Antibody variants against Drosophila odorant-binding protein 28a

The target is general odorant-binding protein 28a, a small helical protein from Drosophila melanogaster. The starting antibody Fv sits on its N-terminal helices, where hydrophobic side chains lie among acidic residues and lysines.

Target sequence: FDEKEALAKLMESAESCMPEVGATDADLQEMVKKQPASTYAGKCLRACVMKNIGILDANGKLDTEAGHEKAKQYTGNDPAKLKIALEIGDTCAAITVPDDHCEAAEAYGTCFRGEAKKHGLL

Starting Fv: VH: QVQLVQSGAEVKKPGASVKVSCKASGYTSTRYYMHWVRQAPGQGLEWMGRIKVSKGTIKYAPRLQDRVTMTRDTSTSTVYMELSSLRSEDTAVYYCARQDGSSGLYWGQGTTVTVSS VL: DVVMTQSPLSLPVTLGQPASISCKSSQSLSIMFDDNMLNWFQQRPGQSPRRLIYEASKRDSGVPDRFSGSGSGTDFTLKISRVEAEDVGVYYCMQDLLFTWTFGQGTRLEIK

A model of the two together, with the target as the first chain:
């Protein structure tokens, strides 16, 4: 797993999404620093990126299967890290989110940040 | 194995423009950023901006944005930096630097630009 | 805009002794994947800059292990465990958050 390559791919997706949703450099910085979105355009940036990488489906819902594949990829199959990542993914996939896909993406992001904090990852 | 070769030294008068080239060889991908950095005599490094070669998207340093233009020609693997309305304080060595997404970072040999009356 | 501040700006060192250079960022350089987007460069007289350290603590290819980087967030340090004559030059920290760069002012290392 190459963190720099993963970051570069994320950045490419974000740069493609930014003009589509009207997001700014400030919105992008919030996303990569794992901070809450402060603007609606920032929430839409996250939704667009999540759809591009395949973890948010066309209905604005978290795709559990795609989330499991990303967890395997990003944890390098470390059993302890993978278990935590799968637990977070399953927990957050079960939450109720708004119908608006931009608001849904931020609600999932809030869940991920909160769960990561509970596990000492933030 | 990536090599960056810059165009040769330039002597310019105030008010002119200079265009420095940077040709990449050894790796043909366009999925990289080309940065430009300059260094006036006895001074530190100053970032001028960068271009993402695959898409041509650019970010300029705010201090220079009114005078600098970056372009690329992917068919020749060459990136250009043009600085207009030259002043004596633009006398510097100009470097290109290629940033690949993983861990690659490669510098050109530098191009001396001298601005004198 | 990110401001990078180095100290000291001049560092005379006795050959064989350790050296330490501090770099402070006006904002956190920590991003996802626990990365800190901080680099250290060495520039010998008359040469292009050479990267020593990336992601705050990772040595670049071919860099001797006497060079080490540490720190996170806003505070970073470059250490040379035993200074050699070839280490003379100027050292720069640089942030590359979102692929835009800001250099520190430079620290001139000299053998006294």
């Amino acid at each position: 797993f190459d963190e720099k390559e993963a970051l570069a791919k994320l950045m490419e997706s974000a740069e493609s999404c930014m003009p589509e949703v009207g997001a700014t450099d400030a919105d992008l910085q919030e996303m990569v620093k794992k901070q809450p979105a402060s603007t609606y355009a920032g929430k839409c940036l996250r939704a667009c990126v999540m759809k591009n990488i395949g973890i948010l489906d066309a209905n604005g819902k978290l795709d559990t299967e795609a989330g499991h594949e990303k967890a395997k990829q990003y944890t390098g199959n470390d059993p302890a890290k993978l278990k935590i990542a799968l637990e977070i993914g399953d927990t957050c996939a079960a939450i109720t989110v708004p119908d608006d896909h931009c608001e849904a993406a931020e609600a999932y992001g809030t869940c991920f940040r909160g769960e990561a904090k509970k596990h000492g990852l933030l | 194995q990536v090599q960056l070769v810059q165009s040769g030294a330039e002597v310019k008068k105030p008010g002119a423009s200079v265009k420095v080239s940077c040709k990449a060889s050894g790796y043909t991908s366009t999925r990289y950023y080309m940065h430009w950095v300059r260094q006036a005599p006895g001074q530190g490094l100053e970032w001028m901006g960068r271009i993402k070669v695959s898409k041509g998207t650019i970010k300029y340093a705010p201090r220079l944005q009114d005078r600098v233009t970056m372009t690329r020609d992917t068919s020749t693997s060459t990136v250009y930096m043009e600085l207009s309305s030259l002043r004596s304080e633009d006398t510097a060595v100009y470097y290109c630097a290629r940033q690949d997404g993983s861990s690659g970072l490669y510098w050109g040999q530098g191009t001396t630009v001298t601005v004198s009356s | 805009d990110v401001v990078m501040t180095q100290s000291p700006l001049s560092l005379p060192v006795t050959l064989g002794q350790p050296a330490s250079i501090s770099c402070k960022s006006s904002q956190s350089l920590s991003i996802m994947f626990d990365d800190n987007m901080l680099n250290w460069f060495q520039q010998r007289p008359g040469q292009s800059p050479r990267r020593l350290i990336y992601e705050a603590s990772k040595r670049d290819s071919g860099v001797p292990d006497r060079f080490s980087g540490s720190g996170s967030g806003t505070d970073f340090t470059l250490k040379i465990s035993r200074v050699e004559a070839e280490d003379v030059g100027v050292y720069y920290c640089m942030q590359d958050l979102l692929f835009t760069w800001t250099f520190g002012q430079g620290t001139r290392l000299e053998i006294k």

Binder residues are marked HC (heavy chain) or LC (light chain), target residues have no prefix, and numbering is sequential along each chain. All structures and outcomes here are computed predictions, with no experimental confirmation.

1. Q: What does HC S102Y, in CDR-H3, do to the starting design? A: Predicted binding is essentially unchanged, so the start remains the running best. The serine only grazes D2, K4 and E5, whereas the tyrosine lies against L7. Losses elsewhere, including the hydrogen bond from LC Q27 to K33, may offset this hydrophobic contact.

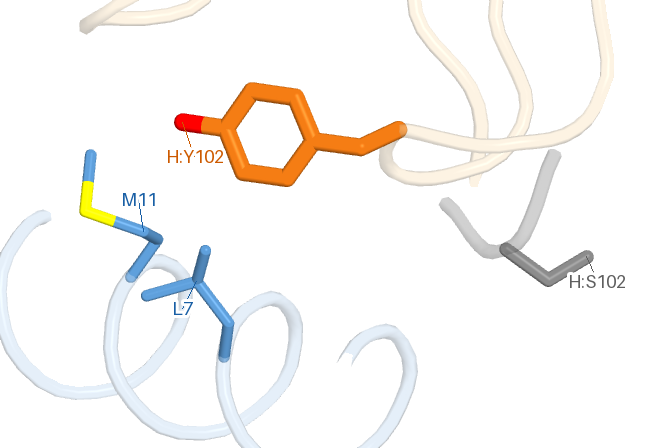
HC S102Y is shown near L7 and M11, with the old side chain gray, the new one orange and target residues blue. Throughout, dashed lines are the polar contacts of just the one model drawn; the text goes by what most predictions agree on, which may be fewer bonds.

2. Q: How does HC T57F + HC G101V + LC L98V, spanning CDR-H2, H3 and L3, fare? A: It comes out far ahead in the prediction and becomes the running best. HC F57 rests on E15 and S16, where threonine hardly reached E15, and HC V101 gives A8 a nonpolar partner that glycine could not. LC V98 keeps M11, L28 and Q29 but gives up V32. Better packing is a plausible cause, though this mutant cannot single out one change.

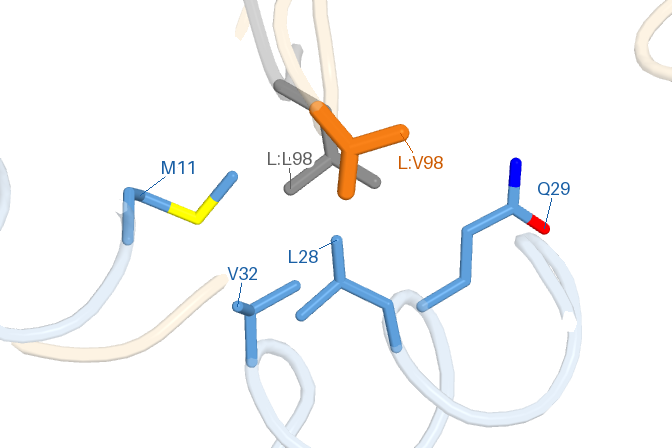
LC L98V is shown with M11, L28, Q29 and V32.

3. Q: What happens on reverting the CDR-H2 change alone, with HC F57T? A: The reversal is predicted to be tolerated, and the running best keeps its phenylalanine. The ring's packing on E15 and S16 goes, while HC K55 gains a hydrogen bond to S16. This suggests that the previous gain rests mainly on one or both of the valines.

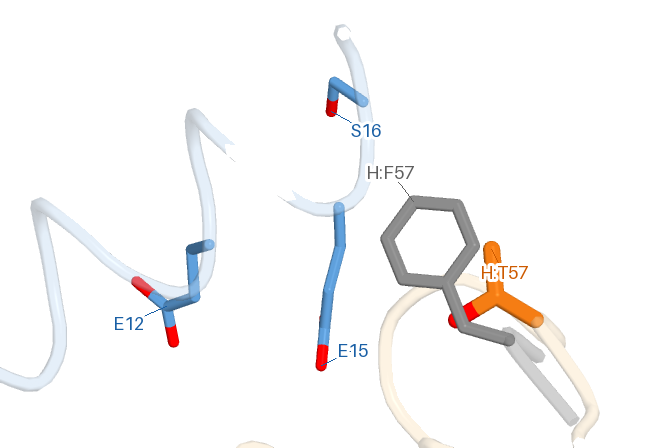
HC F57T is shown beside E12, E15 and S16.

4. Q: What follows from LC F33D + LC T100N, in CDR-L1 and L3? A: The modelled interaction stays about level, and neither change is kept. LC 33 trades packing on F1, E3 and A6 for a salt bridge to K34 and contact with L122, which may compensate. LC 100 only brushes D25 either way.

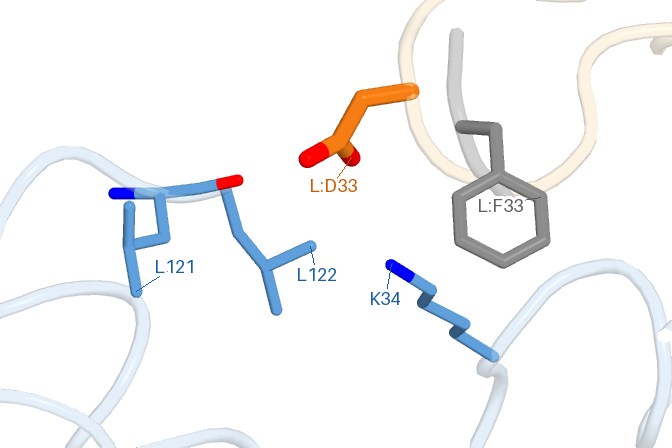
LC F33D is shown with K34, L121 and L122.

5. Q: How does HC V101W, in CDR-H3, compare? A: Predicted binding is weaker, so valine stays. Tryptophan keeps the contact with A8 and spreads onto K4 and E5. The wider contact does not itself explain the loss, though a bulky ring may suit those charged neighbours poorly.

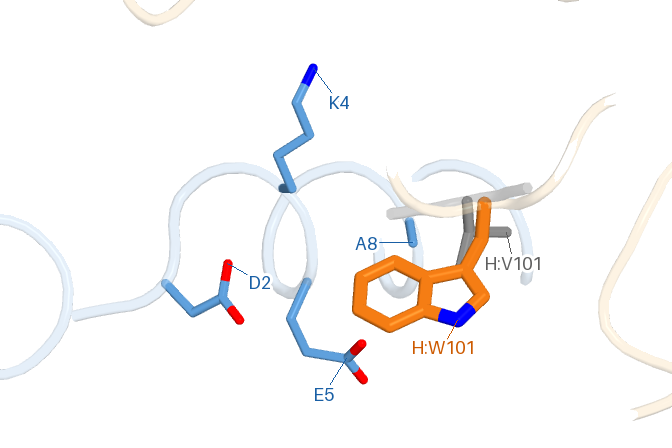
HC V101W is shown with D2, K4, E5 and A8.

6. Q: What is the effect of LC L97Y + LC V98S, in CDR-L3? A: Predicted binding is slightly improved, and both changes enter the running best. LC 97 moves from Q29 and K33 to L7 and V32, and hydrogen-bonds to the V32 backbone. LC S98 keeps M11, loses L28 and now meets Q29 through a hydrogen bond. The pose also shifts, costing HC Y33 and HC R50 their links to E15, so the gain has no clear single source.

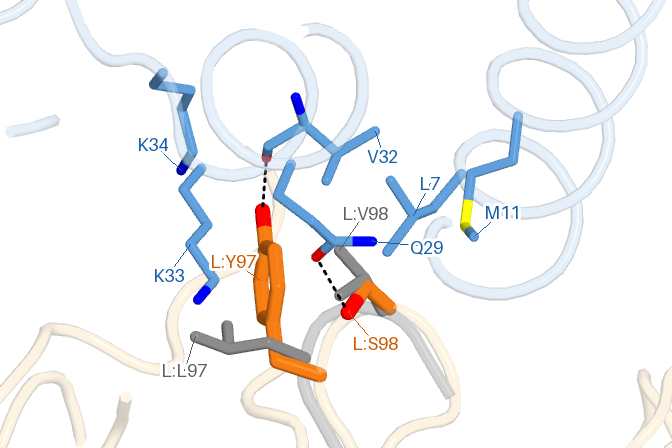
LC L97Y + LC V98S is shown with L7, M11, Q29, V32, K33 and K34.

7. Q: What does LC F33K, in CDR-L1, do? A: The modelled interaction gets weaker, and the mutant is dropped. In the shifted pose, LC F33 nestles against T75, K81 and L121 and makes a backbone hydrogen bond with E3. Lysine replaces all this with a backbone-to-backbone bond to L121, suggesting that the ring's packing now matters.

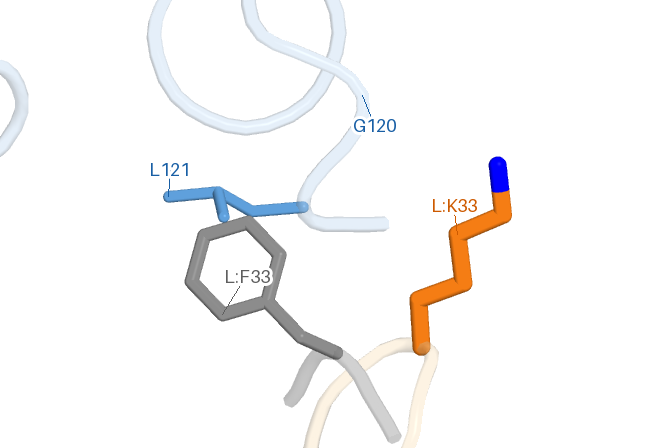
LC F33K is shown next to G120 and L121.

8. Q: Where does LC M32K + LC F99L, in CDR-L1 and L3, land? A: It comes out far behind in the prediction and is set aside. LC M32 lay against E3 and Y74, and LC F99 covered K4, A8 and M11. The mutant adopts a different pose, with the lysine at S38 and the leucine at D25 and Q29. Either original residue, or both, may help hold the Fv in place.

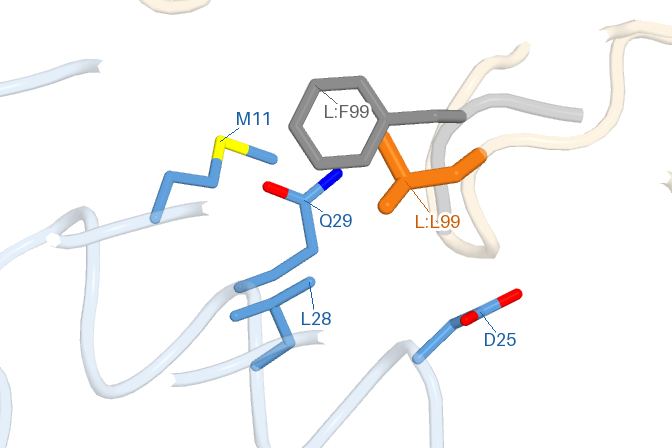
LC F99L is shown with M11, D25, L28 and Q29.

9. Q: What comes of HC K59S, in CDR-H2? A: The change is predicted to be damaging, so lysine is retained. A salt bridge with D25 becomes a hydrogen bond from a short, neutral side chain. The acidic residue appears to favor a positively charged partner.

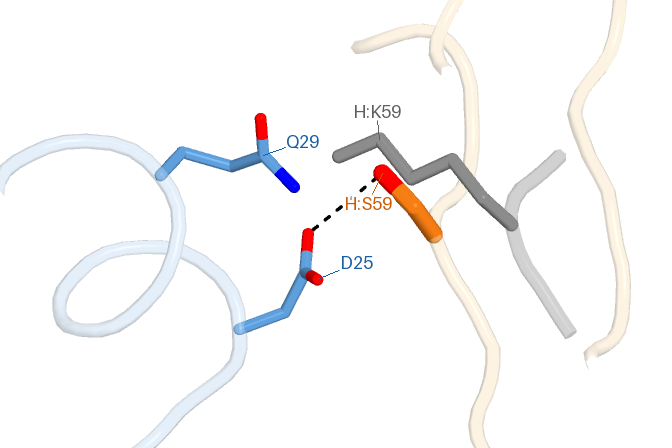
HC K59S is shown near D25 and Q29.

10. Q: How does LC F33E, in CDR-L1, perform? A: Predicted binding is greatly reduced, and the running best stands. The backbone hydrogen bond with E3 survives, but packing on T75, K81 and L121 disappears, as does the salt bridge from LC D34 to K81. An extra negative charge near E3 may add to the cost. Aspartate was tolerated in mutant 4, but that was before the pose shifted and gave this position different neighbours.

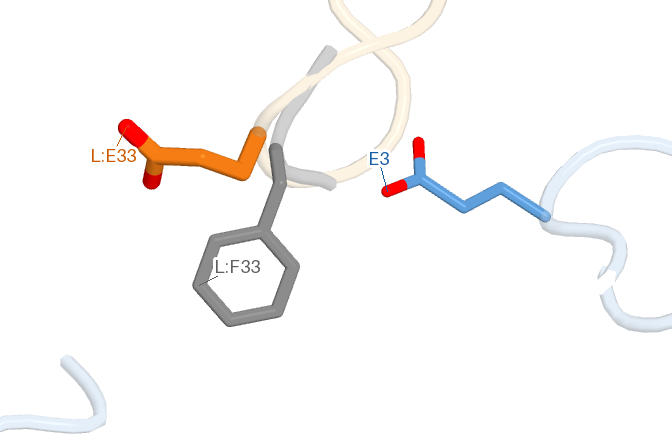
LC F33E is shown beside E3.

11. Q: What happens with LC D35H, also in CDR-L1? A: The prediction barely moves, and aspartate stays. Histidine replaces a negative charge close to D2 and E3 with hydrogen bonds to both. That looks favorable locally, but the loss of the HC R31 and HC V101 contacts with E5 may cancel it.

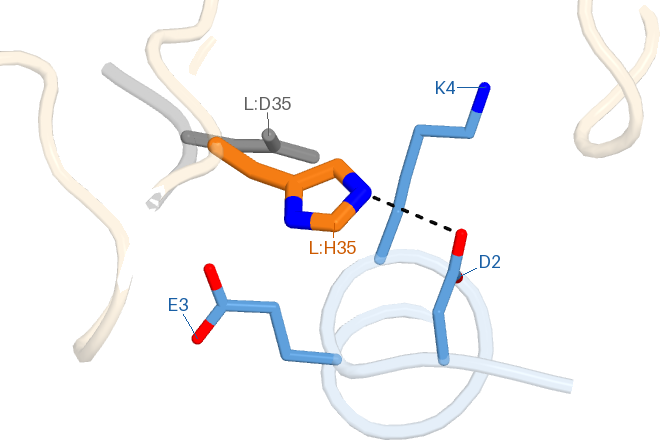
LC D35H is shown with D2, E3 and K4.

12. Q: What is the result of HC Q99E + LC D35Y + LC Y97L, in CDR-H3, L1 and L3? A: Predicted binding is reduced, and none of the changes is kept. HC E99 forms a salt bridge with K4, which glutamine scarcely reached, and LC Y35 extends the contact at E3 to K4 and L7. LC L97 still touches V32 but loses L7 and the hydrogen bond to the V32 backbone. That loss may outweigh the gains, although the changes are not separated.

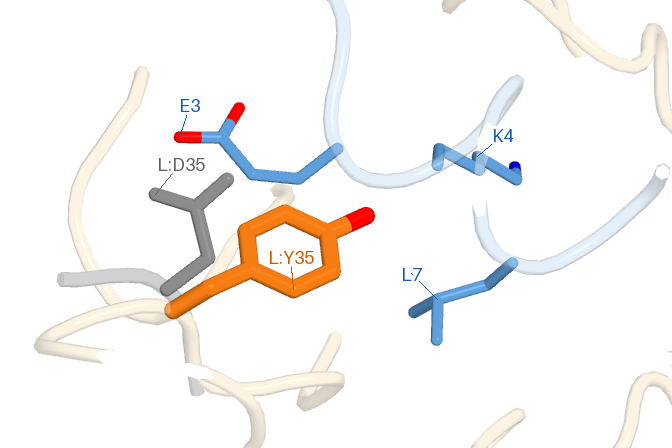
LC D35Y is shown with E3, K4 and L7.

13. Q: How does HC K52Y, in CDR-H2, fare? A: The modelled interaction gets stronger, making this the running best. Lysine formed salt bridges with E12 and E15. Tyrosine lies against E12 and hydrogen-bonds to it, while HC R50 takes over at E15. That arginine bridge also appears in mutants 7, 10 and 12, so the tyrosine's own fit probably contributes.

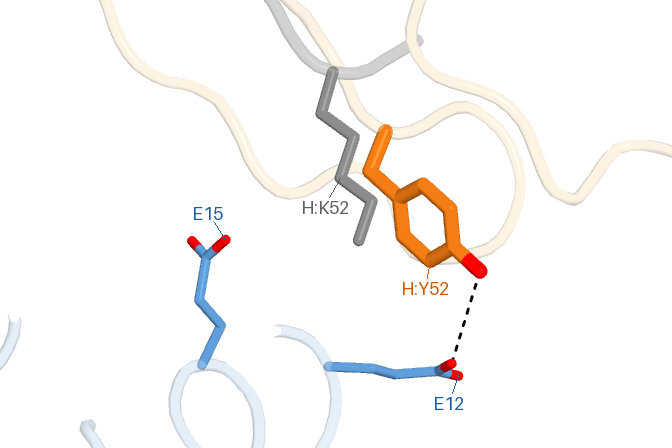
HC K52Y is shown beside E12 and E15.

14. Q: What does LC F33W, in CDR-L1, do? A: Predicted binding is slightly stronger, and the change is carried forward. Tryptophan keeps the phenylalanine's contacts, adds packing on E3 and I84, and hydrogen-bonds to the Y74 backbone. Its larger ring and NH donor seem to match this patch a little better.

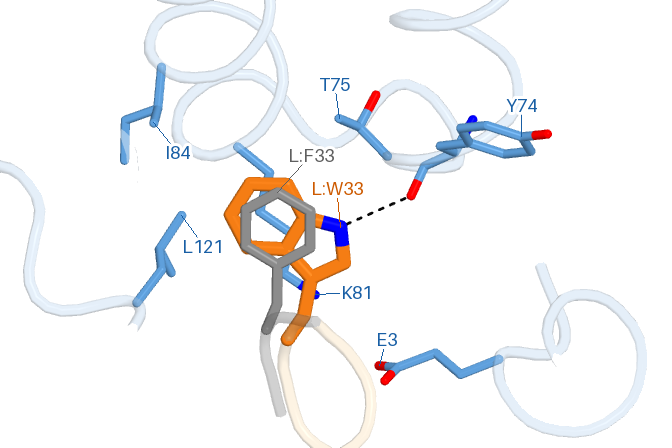
LC F33W is shown among E3, Y74, T75, K81, I84 and L121.

15. Q: How does the CDR-L1 pair LC W33H + LC D34Q compare? A: This mutant comes out behind in the prediction and is dropped. Histidine hydrogen-bonds to K81 but lacks the tryptophan's broad packing. Glutamine removes a negative charge near E3, yet forfeits the salt bridge with K81. Either loss could be responsible.

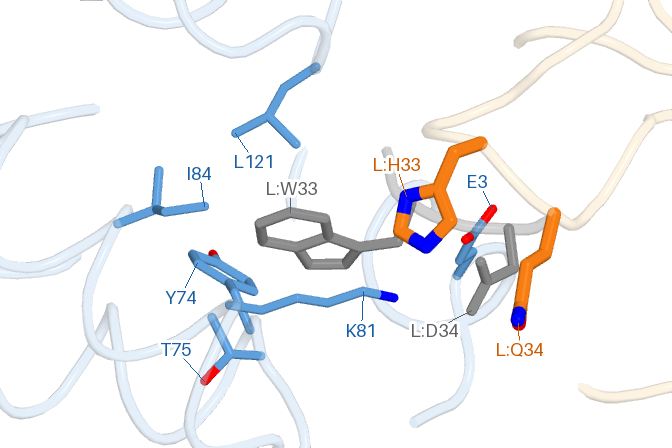
LC W33H + LC D34Q is shown with E3, Y74, T75, K81, I84 and L121.

16. Q: What follows from HC Y52K + LC W33D + LC F99D, in CDR-H2, L1 and L3? A: Predicted binding is far weaker, and the running best is retained. The changes remove aromatic rings from E12, from the patch around K81, and from the surface formed by K4, L7, A8 and M11. Lost packing is a likely cause, but the mutant's placement is too uncertain to assign new contacts.

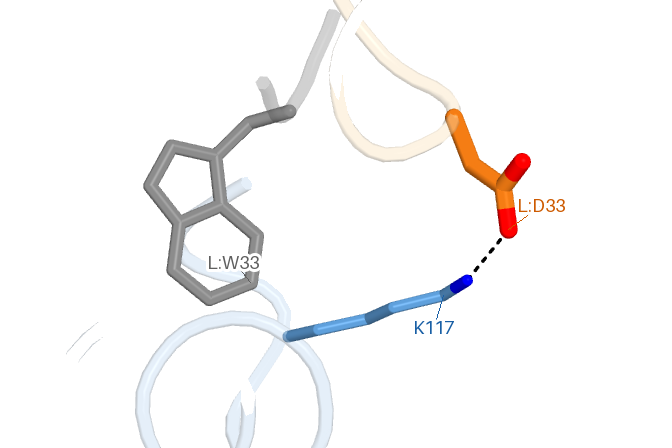
LC W33D is shown with K117, the old binder overlaid on the new pose.

17. Q: What is the effect of HC F57L + LC M32I + LC W33F, in CDR-H2 and L1? A: The combination is predicted to be damaging and is not kept. HC L57 loses S16, LC I32 loses packing on F1 and E3, and LC F33 loses T75, I84 and the bond to Y74. Each swap stays hydrophobic but shortens the side chain's reach, and these losses may add up.

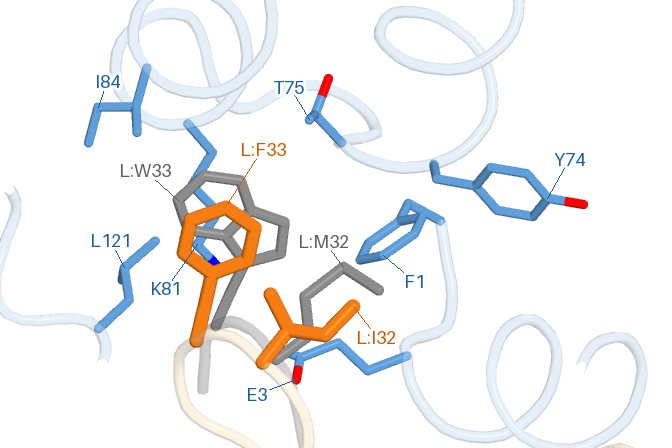
LC M32I + LC W33F is shown with F1, E3, Y74, T75, K81, I84 and L121.

The overall best is mutant 14, which differs from the start by HC K52Y + HC T57F + HC G101V + LC F33W + LC L97Y + LC L98S. Its predicted binding is far stronger than the start's, and its interface is modelled with confidence.

Final Fv: VH: QVQLVQSGAEVKKPGASVKVSCKASGYTSTRYYMHWVRQAPGQGLEWMGRIYVSKGFIKYAPRLQDRVTMTRDTSTSTVYMELSSLRSEDTAVYYCARQDVSSGLYWGQGTTVTVSS VL: DVVMTQSPLSLPVTLGQPASISCKSSQSLSIMWDDNMLNWFQQRPGQSPRRLIYEASKRDSGVPDRFSGSGSGTDFTLKISRVEAEDVGVYYCMQDYSFTWTFGQGTRLEIK

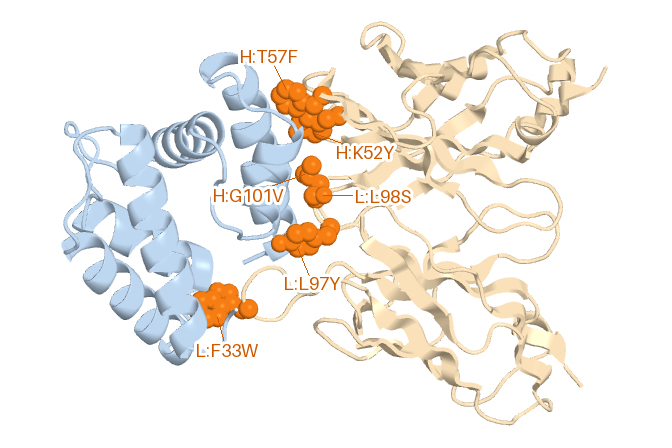
The final complex is shown with the target pale blue, the binder pale orange and side chains that differ from the start as orange spheres.

On this target, the predictions favor aromatic side chains over the nonpolar surfaces. In the final pose, LC 33 needs a large ring against T75, K81 and L121, with tryptophan slightly ahead of phenylalanine. LC Y97 and LC F99 cover L7, A8, M11 and V32, with LC S98 beside M11 and LC M32 against F1 and E3, although support for these comes only from combined changes. At HC 101, a compact valine suits A8.

Along the acidic edge, the predictions favor lysine at HC 59 for D25 and tyrosine at HC 52 for E12, with HC R31 and HC R50 bridging to E12 and E15. HC 57 accepts phenylalanine or threonine, and LC 35 aspartate or histidine. The changes to avoid are a charged residue at LC 33 in this pose, tryptophan at HC 101, serine at HC 59, and combinations that strip packing from CDR-L1 and CDR-L3.